Editing a nanobody against signal peptidase I

The target is signal peptidase I from Candidatus Wildermuthbacteria, possibly a single domain of it: MFSYFLVKEQSMEPFCREGDFVVINRMSYLFSRPKVGQLVVLKDPRDPSRHIIKRIVALKDSFVWVEGDNKERSTDSRDFGWVSVKALLGQAKVVKRPSR

The starting binder is this nanobody, numbered sequentially rather than by an antibody scheme: QVKLEESGGGLVQAGGSLRLSCAASGRTSSLDLMGWFRQTPGKERELVAAIIRSNGETHYADSVKGRFTISRDNAKSTVYLQMNSLKPEDTAVYYCAALDPYYYLLYWGPGTQVTVSS

Predicted complex (target, then binder):
């Protein structure tokens, strides 16, 4: 089971850019625990109608600490704290477009 | 393993219409996200439209919303782009793309030229 998101924000630049697609494996955490360094899509804790893409930086029990790779332009755990693993949609991978 | 082949491009007057087709052959059963990108010289390929074959969900670039419609025929492993109300700025090479989500592989067709004259 997969979900697909079009990147519309800058919080993960330069890793992925606006206009890239990300593929989410919705089964990622059924049988495996989250790991530091994984790219994830999650519900925005401040606005659950939105999804955001971040990187797992730390783990604690059933919680993750997430940050955007573009630290200056990311609203993340530094602003809203620890996030429940249940809020993760799954592990994401970026579909790279050919460069010019 | 997978081959994409576009058709339907050409020269058309502004305000006209074209229908692009992209047929996938080979190991097509796992291809899910399919769609169209376009490119002008010196620029990156930009998304035009995409469809998720498994559920029919569509995505469009803002510049084509209301004018272009993407559709699918899963029995033929084919997607279509109906392009209406064409503008000179729609002139580009249009590339079909297809994603195998199990291997994170993005396949591309050779491209088809669309030229919209004023």

Every structure and binding outcome here comes from computation, and none has been measured.

In which direction do the binder edits Leu33Tyr and Tyr102Phe push binding?

Prediction: Upward. In the binder's CDR1 loop, Tyr33 lies against target Tyr4 and Phe21, as leucine did, and its ring may suit these aromatic neighbours better. In CDR3, Phe102 keeps the contact with target Phe2 without a hydroxyl. The pose shifts, and target Phe21 gains binder Phe37 and Leu99 as partners while losing Leu47. Neither edit can be credited alone, and both enter the parent sequence on which the next candidate is built.

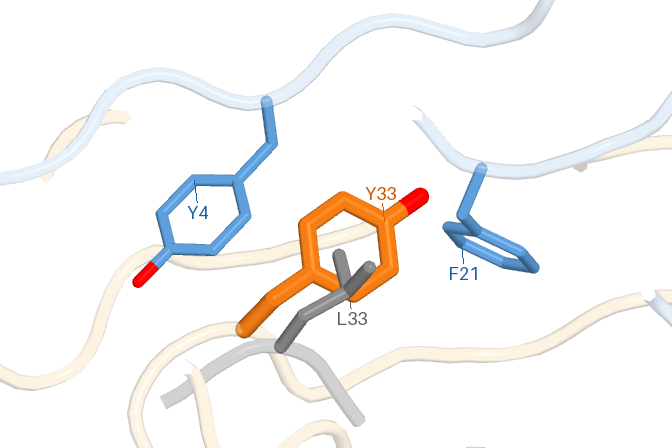
Leu33Tyr beside target Tyr4 and Phe21, with the old side chain gray, the new one orange and target residues blue. Here and below, any dashes link polar atoms that lie close in one sampled model; a bond that most other predictions lack is treated as absent in the text.

What would you expect Pro101Asn and Tyr104Leu to do to binding, if anything?

Prediction: Probably weaken it greatly. In the parent's CDR3, Pro101 rests on target Phe2 and Tyr4, while Tyr104 covers target Val23, Lys93 and Val95. This candidate has no reliable bound structure. Losing proline's rigidity may loosen the loop, though the smaller side chain at 104 could also contribute.

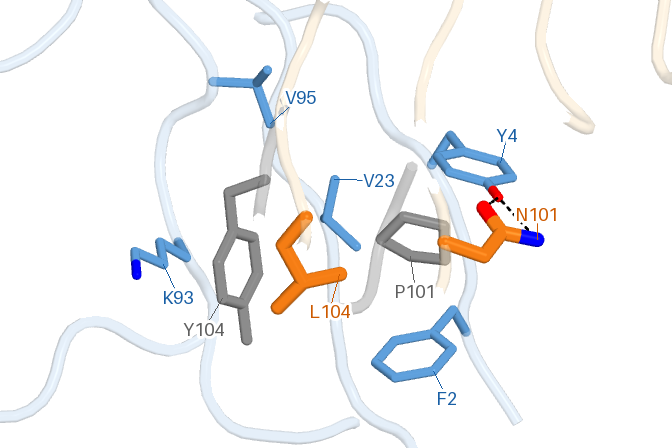
Pro101Asn and Tyr104Leu with target Phe2, Tyr4, Val23, Lys93 and Val95.

How would you rate Asp32Tyr and Tyr104Phe as a modification to binding?

Prediction: Very harmful, most likely. Binder Asp32 hydrogen-bonds to target Tyr4 in the parent, an arrangement a bulky tyrosine may not reproduce. The edit at 104 removes only a hydroxyl, but with no dependable pose to inspect, neither change can be cleared of blame.

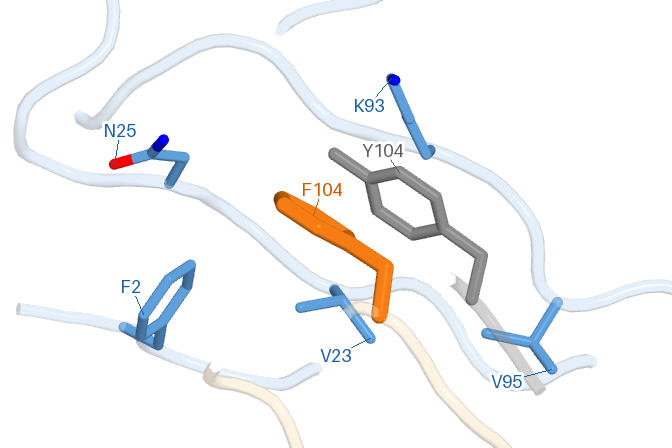
Tyr104Phe among target Phe2, Val23, Asn25, Lys93 and Val95.

Is the candidate with Pro101Ser and Tyr104Ser worth pursuing for binding?

Prediction: No, it is expected to bind far worse. Small, polar serines replace the proline against target Phe2 and Tyr4 and the tyrosine over target Val23, Lys93 and Val95. No convincing complex forms in the model, plausibly because CDR3 loses both stiffness and nonpolar surface.

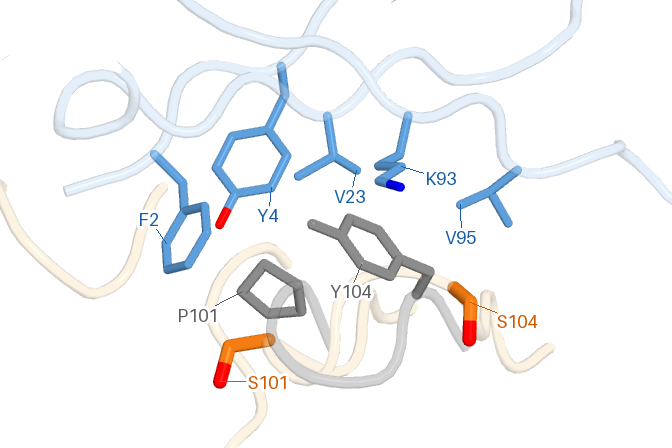
Pro101Ser and Tyr104Ser laid onto the parent's pose, near target Phe2, Tyr4, Val23, Lys93 and Val95.

Does binding rise after Tyr33Arg and Phe102Gly?

Prediction: No, computed binding falls sharply. The binder gives up the ring that meets target Tyr4 and Phe21 and the ring that meets target Phe2, and its placement becomes uncertain. A charged arginine and a flexible glycine with no side chain probably make a poor pair for this aromatic surface.

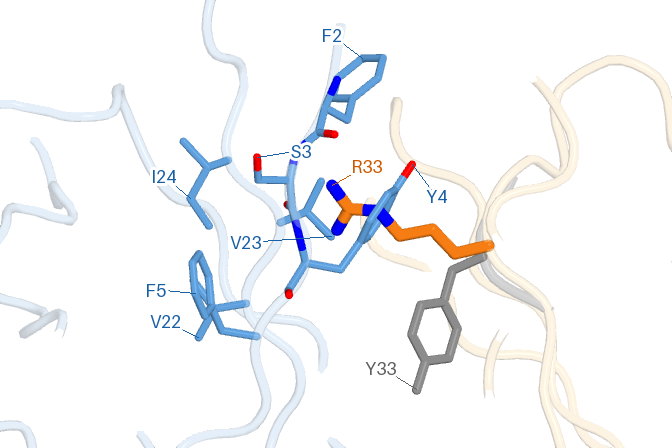
Tyr33Arg overlaid on the parent's pose, with target residues including Phe2, Tyr4 and Val23.

In which direction does Tyr104Arg push binding?

Prediction: Upward. Arg104 leaves target Val23 but stays against Lys93 and Val95. Elsewhere, target Arg97 gains contacts with binder Phe37 and Leu106, plus a backbone hydrogen bond with binder Arg45. Arginine and lysine are both positive, so attraction between them cannot be the reason, and the benefit may come from better seating around Arg97. The parent sequence now includes Arg104.

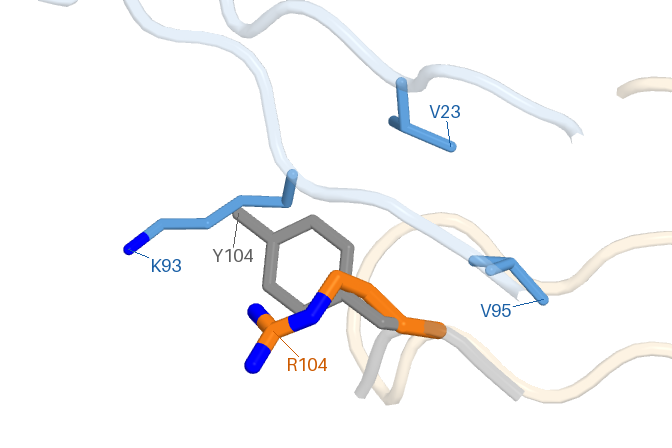
Tyr104Arg beside target Val23, Lys93 and Val95.

What effect, if any, would you expect from Tyr33Ile and Leu99Asp?

Prediction: Probably much weaker binding. The parent's Leu99, in CDR3, nestles among target Tyr4, Phe21 and Val23, where a charged aspartate would be costly to bury. Isoleucine at 33 also removes a ring from the same patch. Both are plausible causes, but the candidate yields no trustworthy pose.

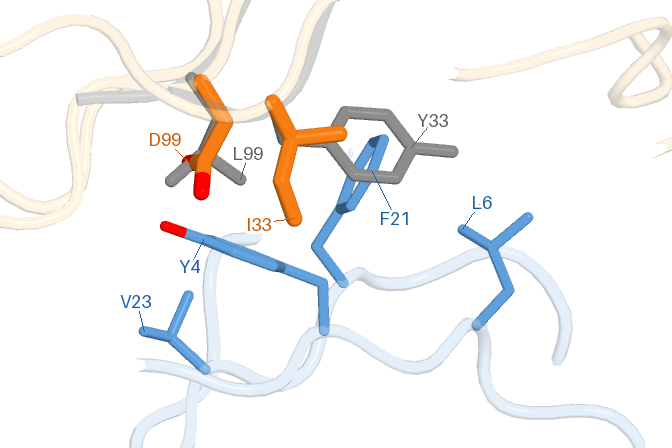
Tyr33Ile and Leu99Asp placed on the parent's pose, with target Tyr4, Leu6, Phe21 and Val23.

How do Tyr33Val and Leu106Ile rate as a change to binding?

Prediction: Severely harmful, most likely. Valine may be too short to span target Tyr4 and Phe21 as Tyr33 does. Isoleucine moves the branch point of CDR3 residue 106, which touches target Phe21 and Arg97 in the parent. Although both replacements are hydrophobic, the binder cannot be placed reliably.

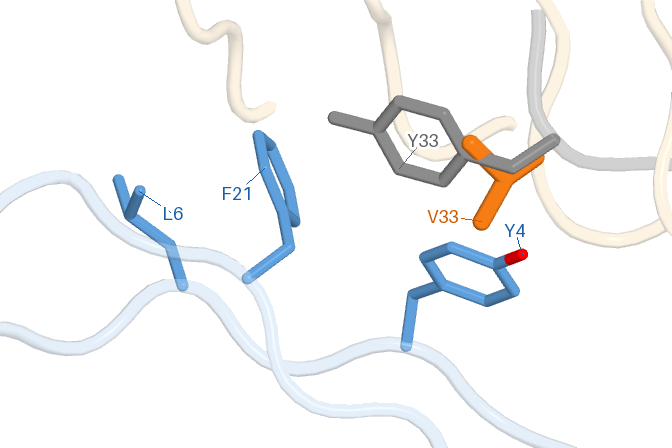
Tyr33Val with target Tyr4, Leu6 and Phe21.

Is the combination of Leu99Ile and Leu106Thr worth pursuing?

Prediction: No, its modelled binding is far worse. Both of the parent's leucines lean on target Phe21, with Leu99 also reaching target Tyr4 and Val23. Isoleucine preserves the oily character at 99, whereas threonine makes 106 shorter and more polar, perhaps leaving Phe21 poorly covered. The new contacts are too uncertain to read.

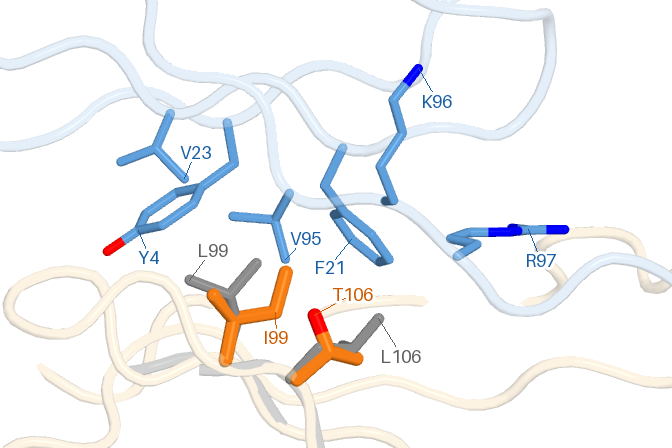
Leu99Ile and Leu106Thr laid onto the parent's pose, with target Tyr4, Phe21, Val23 and Val95 to Arg97.

Does binding rise after Leu106Ile alone?

Prediction: No, it is predicted to fall steeply. Ile106 keeps target Phe21 but trades Arg97 for Val95. The pose shifts, and target Arg97 also loses its contact with binder Phe37 and its backbone hydrogen bond with binder Arg45. In this parent, simply moving a methyl branch appears to undo the hold on Arg97 with little in return.

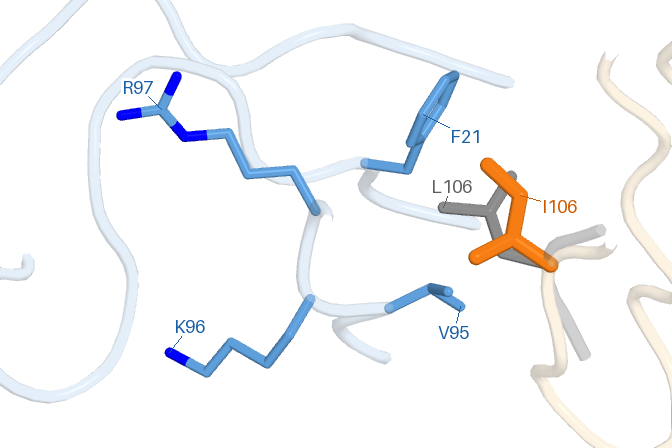
Leu106Ile beside target Phe21, Val95, Lys96 and Arg97.

In which direction do Tyr33Glu and Leu106Asn push binding?

Prediction: Downward, by a long way. Binder Tyr33 and Leu106 both contact target Phe21 in the parent. A carboxylate and an amide generally prefer water to the face of a phenyl ring, which may be why no clear binding arrangement emerges.

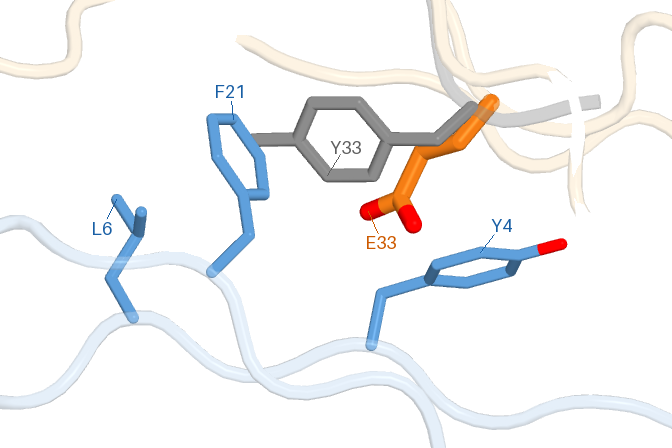
Tyr33Glu overlaid on the parent's pose, near target Tyr4, Leu6 and Phe21.

What would you expect Tyr33Pro and Ile52Ala to do to binding strength?

Prediction: Probably reduce it drastically. Binder Tyr33 and Ile52, the latter in CDR2, both sit against target Tyr4. The edits shrink both side chains, and proline may also distort the CDR1 backbone. That reasoning rests on the parent's structure, since the candidate's pose is unreliable.

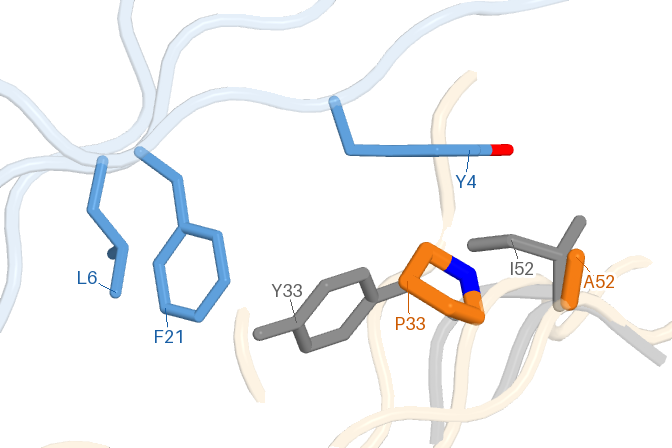
Tyr33Pro and Ile52Ala placed on the parent's pose, with target Tyr4, Leu6 and Phe21.

How would you rate Leu99Ala for binding?

Prediction: Very harmful, most likely. Alanine leaves only a methyl group where leucine reaches target Tyr4, Phe21 and Val23, and the model no longer settles on a credible complex. Because this lone edit adds no charge, it suggests that nonpolar bulk at 99 matters in itself.

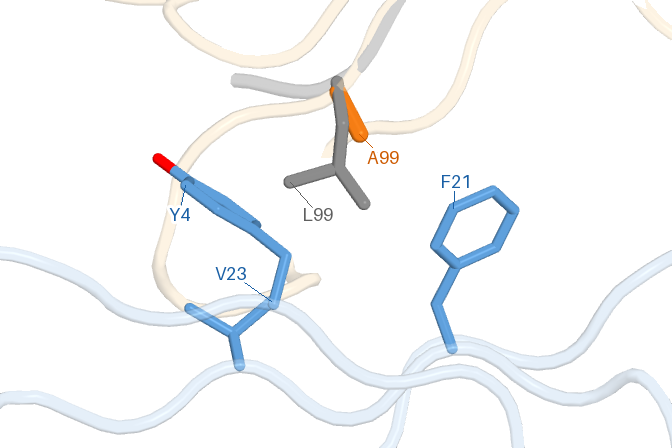
Leu99Ala laid onto the parent's pose, facing target Tyr4, Phe21 and Val23.

Is the Leu106Glu candidate worth pursuing for binding?

Prediction: No, it is computed to bind much worse. Binder Leu106 touches target Phe21 and Arg97, so glutamate could in principle pair with the arginine. No dependable pose supports such a salt bridge, however. The cost of replacing a nonpolar contact on Phe21 with a charge probably outweighs any attraction.

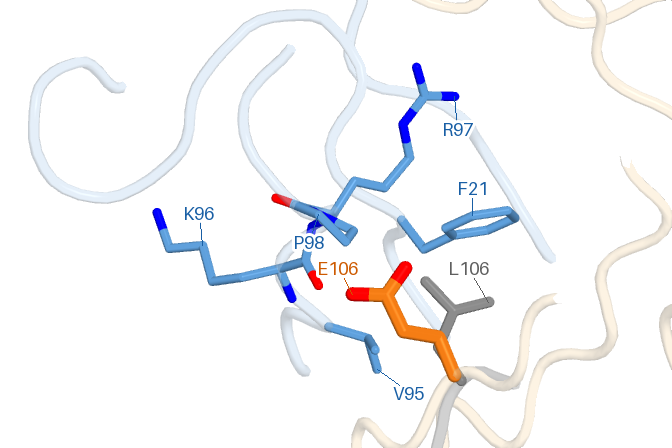
Leu106Glu overlaid on the parent's pose, with target Phe21 and Val95 to Pro98.

Does binding rise after Asp32Asn and Leu106Arg?

Prediction: No, a large fall is expected. Asparagine removes the charge from binder residue 32 and may alter its hydrogen bond to target Tyr4. Arginine at 106 would put a positive charge beside target Phe21 and the already positive Arg97. The pose is unresolved, and the two effects cannot be separated.

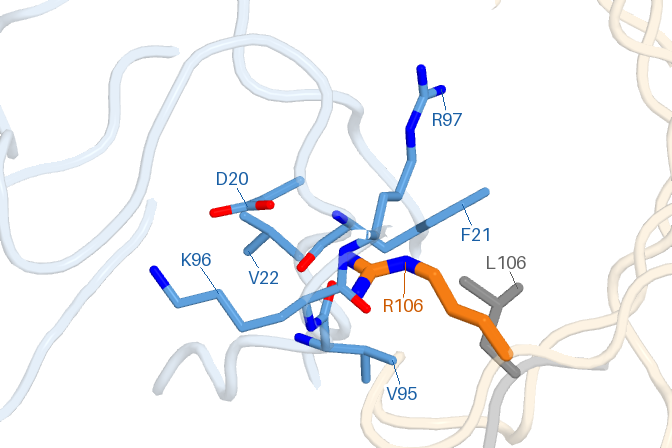
Leu106Arg placed on the parent's pose, with target residues including Asp20, Phe21, Val95 and Arg97.

In which direction do Leu99Ile and Leu106Ile together push binding?

Prediction: Upward. Ile99 keeps target Tyr4 and Phe21 and exchanges Val23 for Val95. Ile106 holds target Phe21 and Arg97 while adding Val95. The backbones of binder Arg104 and Ile106 now hydrogen-bond to the backbone of target Lys96, and binder Tyr107 meets target Pro98. In the framework, Phe37 lets go of target Leu6 and Arg97, and Arg45 loses its bond to Arg97.

Since Leu106Ile alone fares so badly, its effect depends on the residue at 99. Isoleucine branches close to the backbone and favors extended conformations, so the pair may help CDR3 lie along the target like a strand. Both edits join the parent sequence.

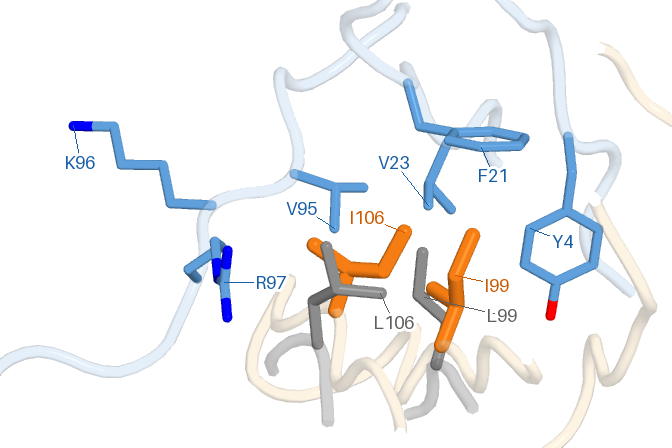
Leu99Ile and Leu106Ile with target Tyr4, Phe21, Val23 and Val95 to Arg97.

What would you expect Tyr33Gln and Arg104Ala to do to binding?

Prediction: Probably weaken it greatly. Alanine removes a positive charge close to target Lys93, but also most of the side chain resting against it. Glutamine replaces the ring on target Tyr4 and Phe21 with a polar group. No reliable complex results, suggesting that lost packing outweighs any relief from repulsion.

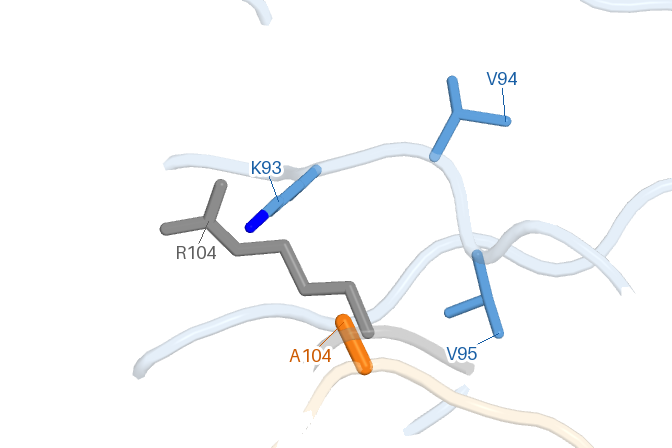
Arg104Ala beside target Lys93, Val94 and Val95.

How would you rate Phe102Leu and Arg104Met as a modification to binding?

Prediction: Harmful, most likely. Leu102 still touches target Phe2. Met104 keeps the contact with target Lys93 and the backbone bond to Lys96, sheds the like-charge pairing, and adds target Val23 and Val95. These contacts do not explain the decline, though the loss of an aromatic partner for Phe2 is one possibility.

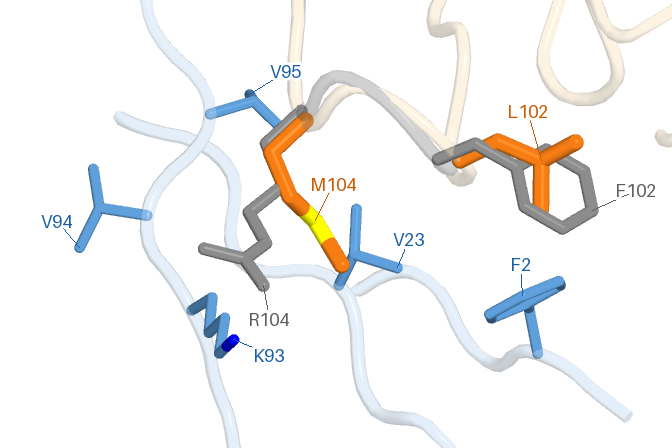
Phe102Leu and Arg104Met with target Phe2, Val23 and Lys93 to Val95.

The best design overall carries Leu33Tyr, Leu99Ile, Tyr102Phe, Tyr104Arg and Leu106Ile. It is predicted to bind far better than the starting nanobody, with moderate confidence in the modelled interface.

Its sequence is: QVKLEESGGGLVQAGGSLRLSCAASGRTSSLDYMGWFRQTPGKERELVAAIIRSNGETHYADSVKGRFTISRDNAKSTVYLQMNSLKPEDTAVYYCAAIDPFYRLIYWGPGTQVTVSS

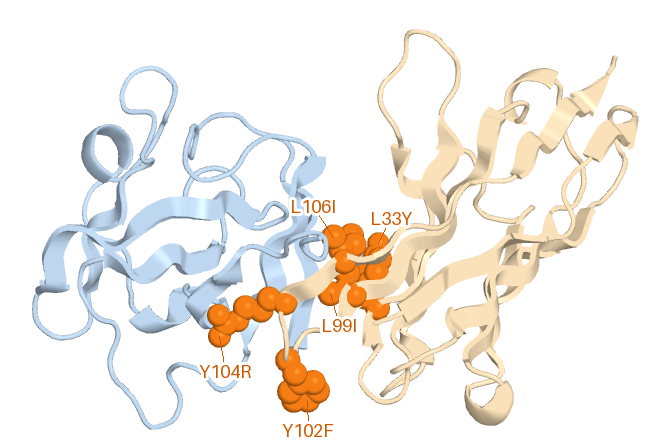
The whole final complex, with the target pale blue, the binder pale orange and the side chains that differ from the start as orange spheres.

The predictions favor a binder that covers target Phe2, Tyr4, Phe21 and Val95 with well-fitted nonpolar side chains. Binder positions 99 and 106 give the clearest evidence, and they do best as a pair of isoleucines. Around target Phe2 and Tyr4, the favored binder has aromatic rings at 33 and 102, proline at 101, isoleucine at 52 and a hydrogen-bonding aspartate at 32, although these positions are only ever edited alongside another. Arginine is favored at 104 despite nearby target Lys93, and the best design pairs the CDR3 backbone with that of target Lys96.

The predictions argue against alanine at 99, glutamate or threonine at 106, and isoleucine at 106 while 99 remains leucine. With less certainty about the individual edits, they also discourage removing the rings at 33, 101 and 102, or bringing charged side chains against target Phe21.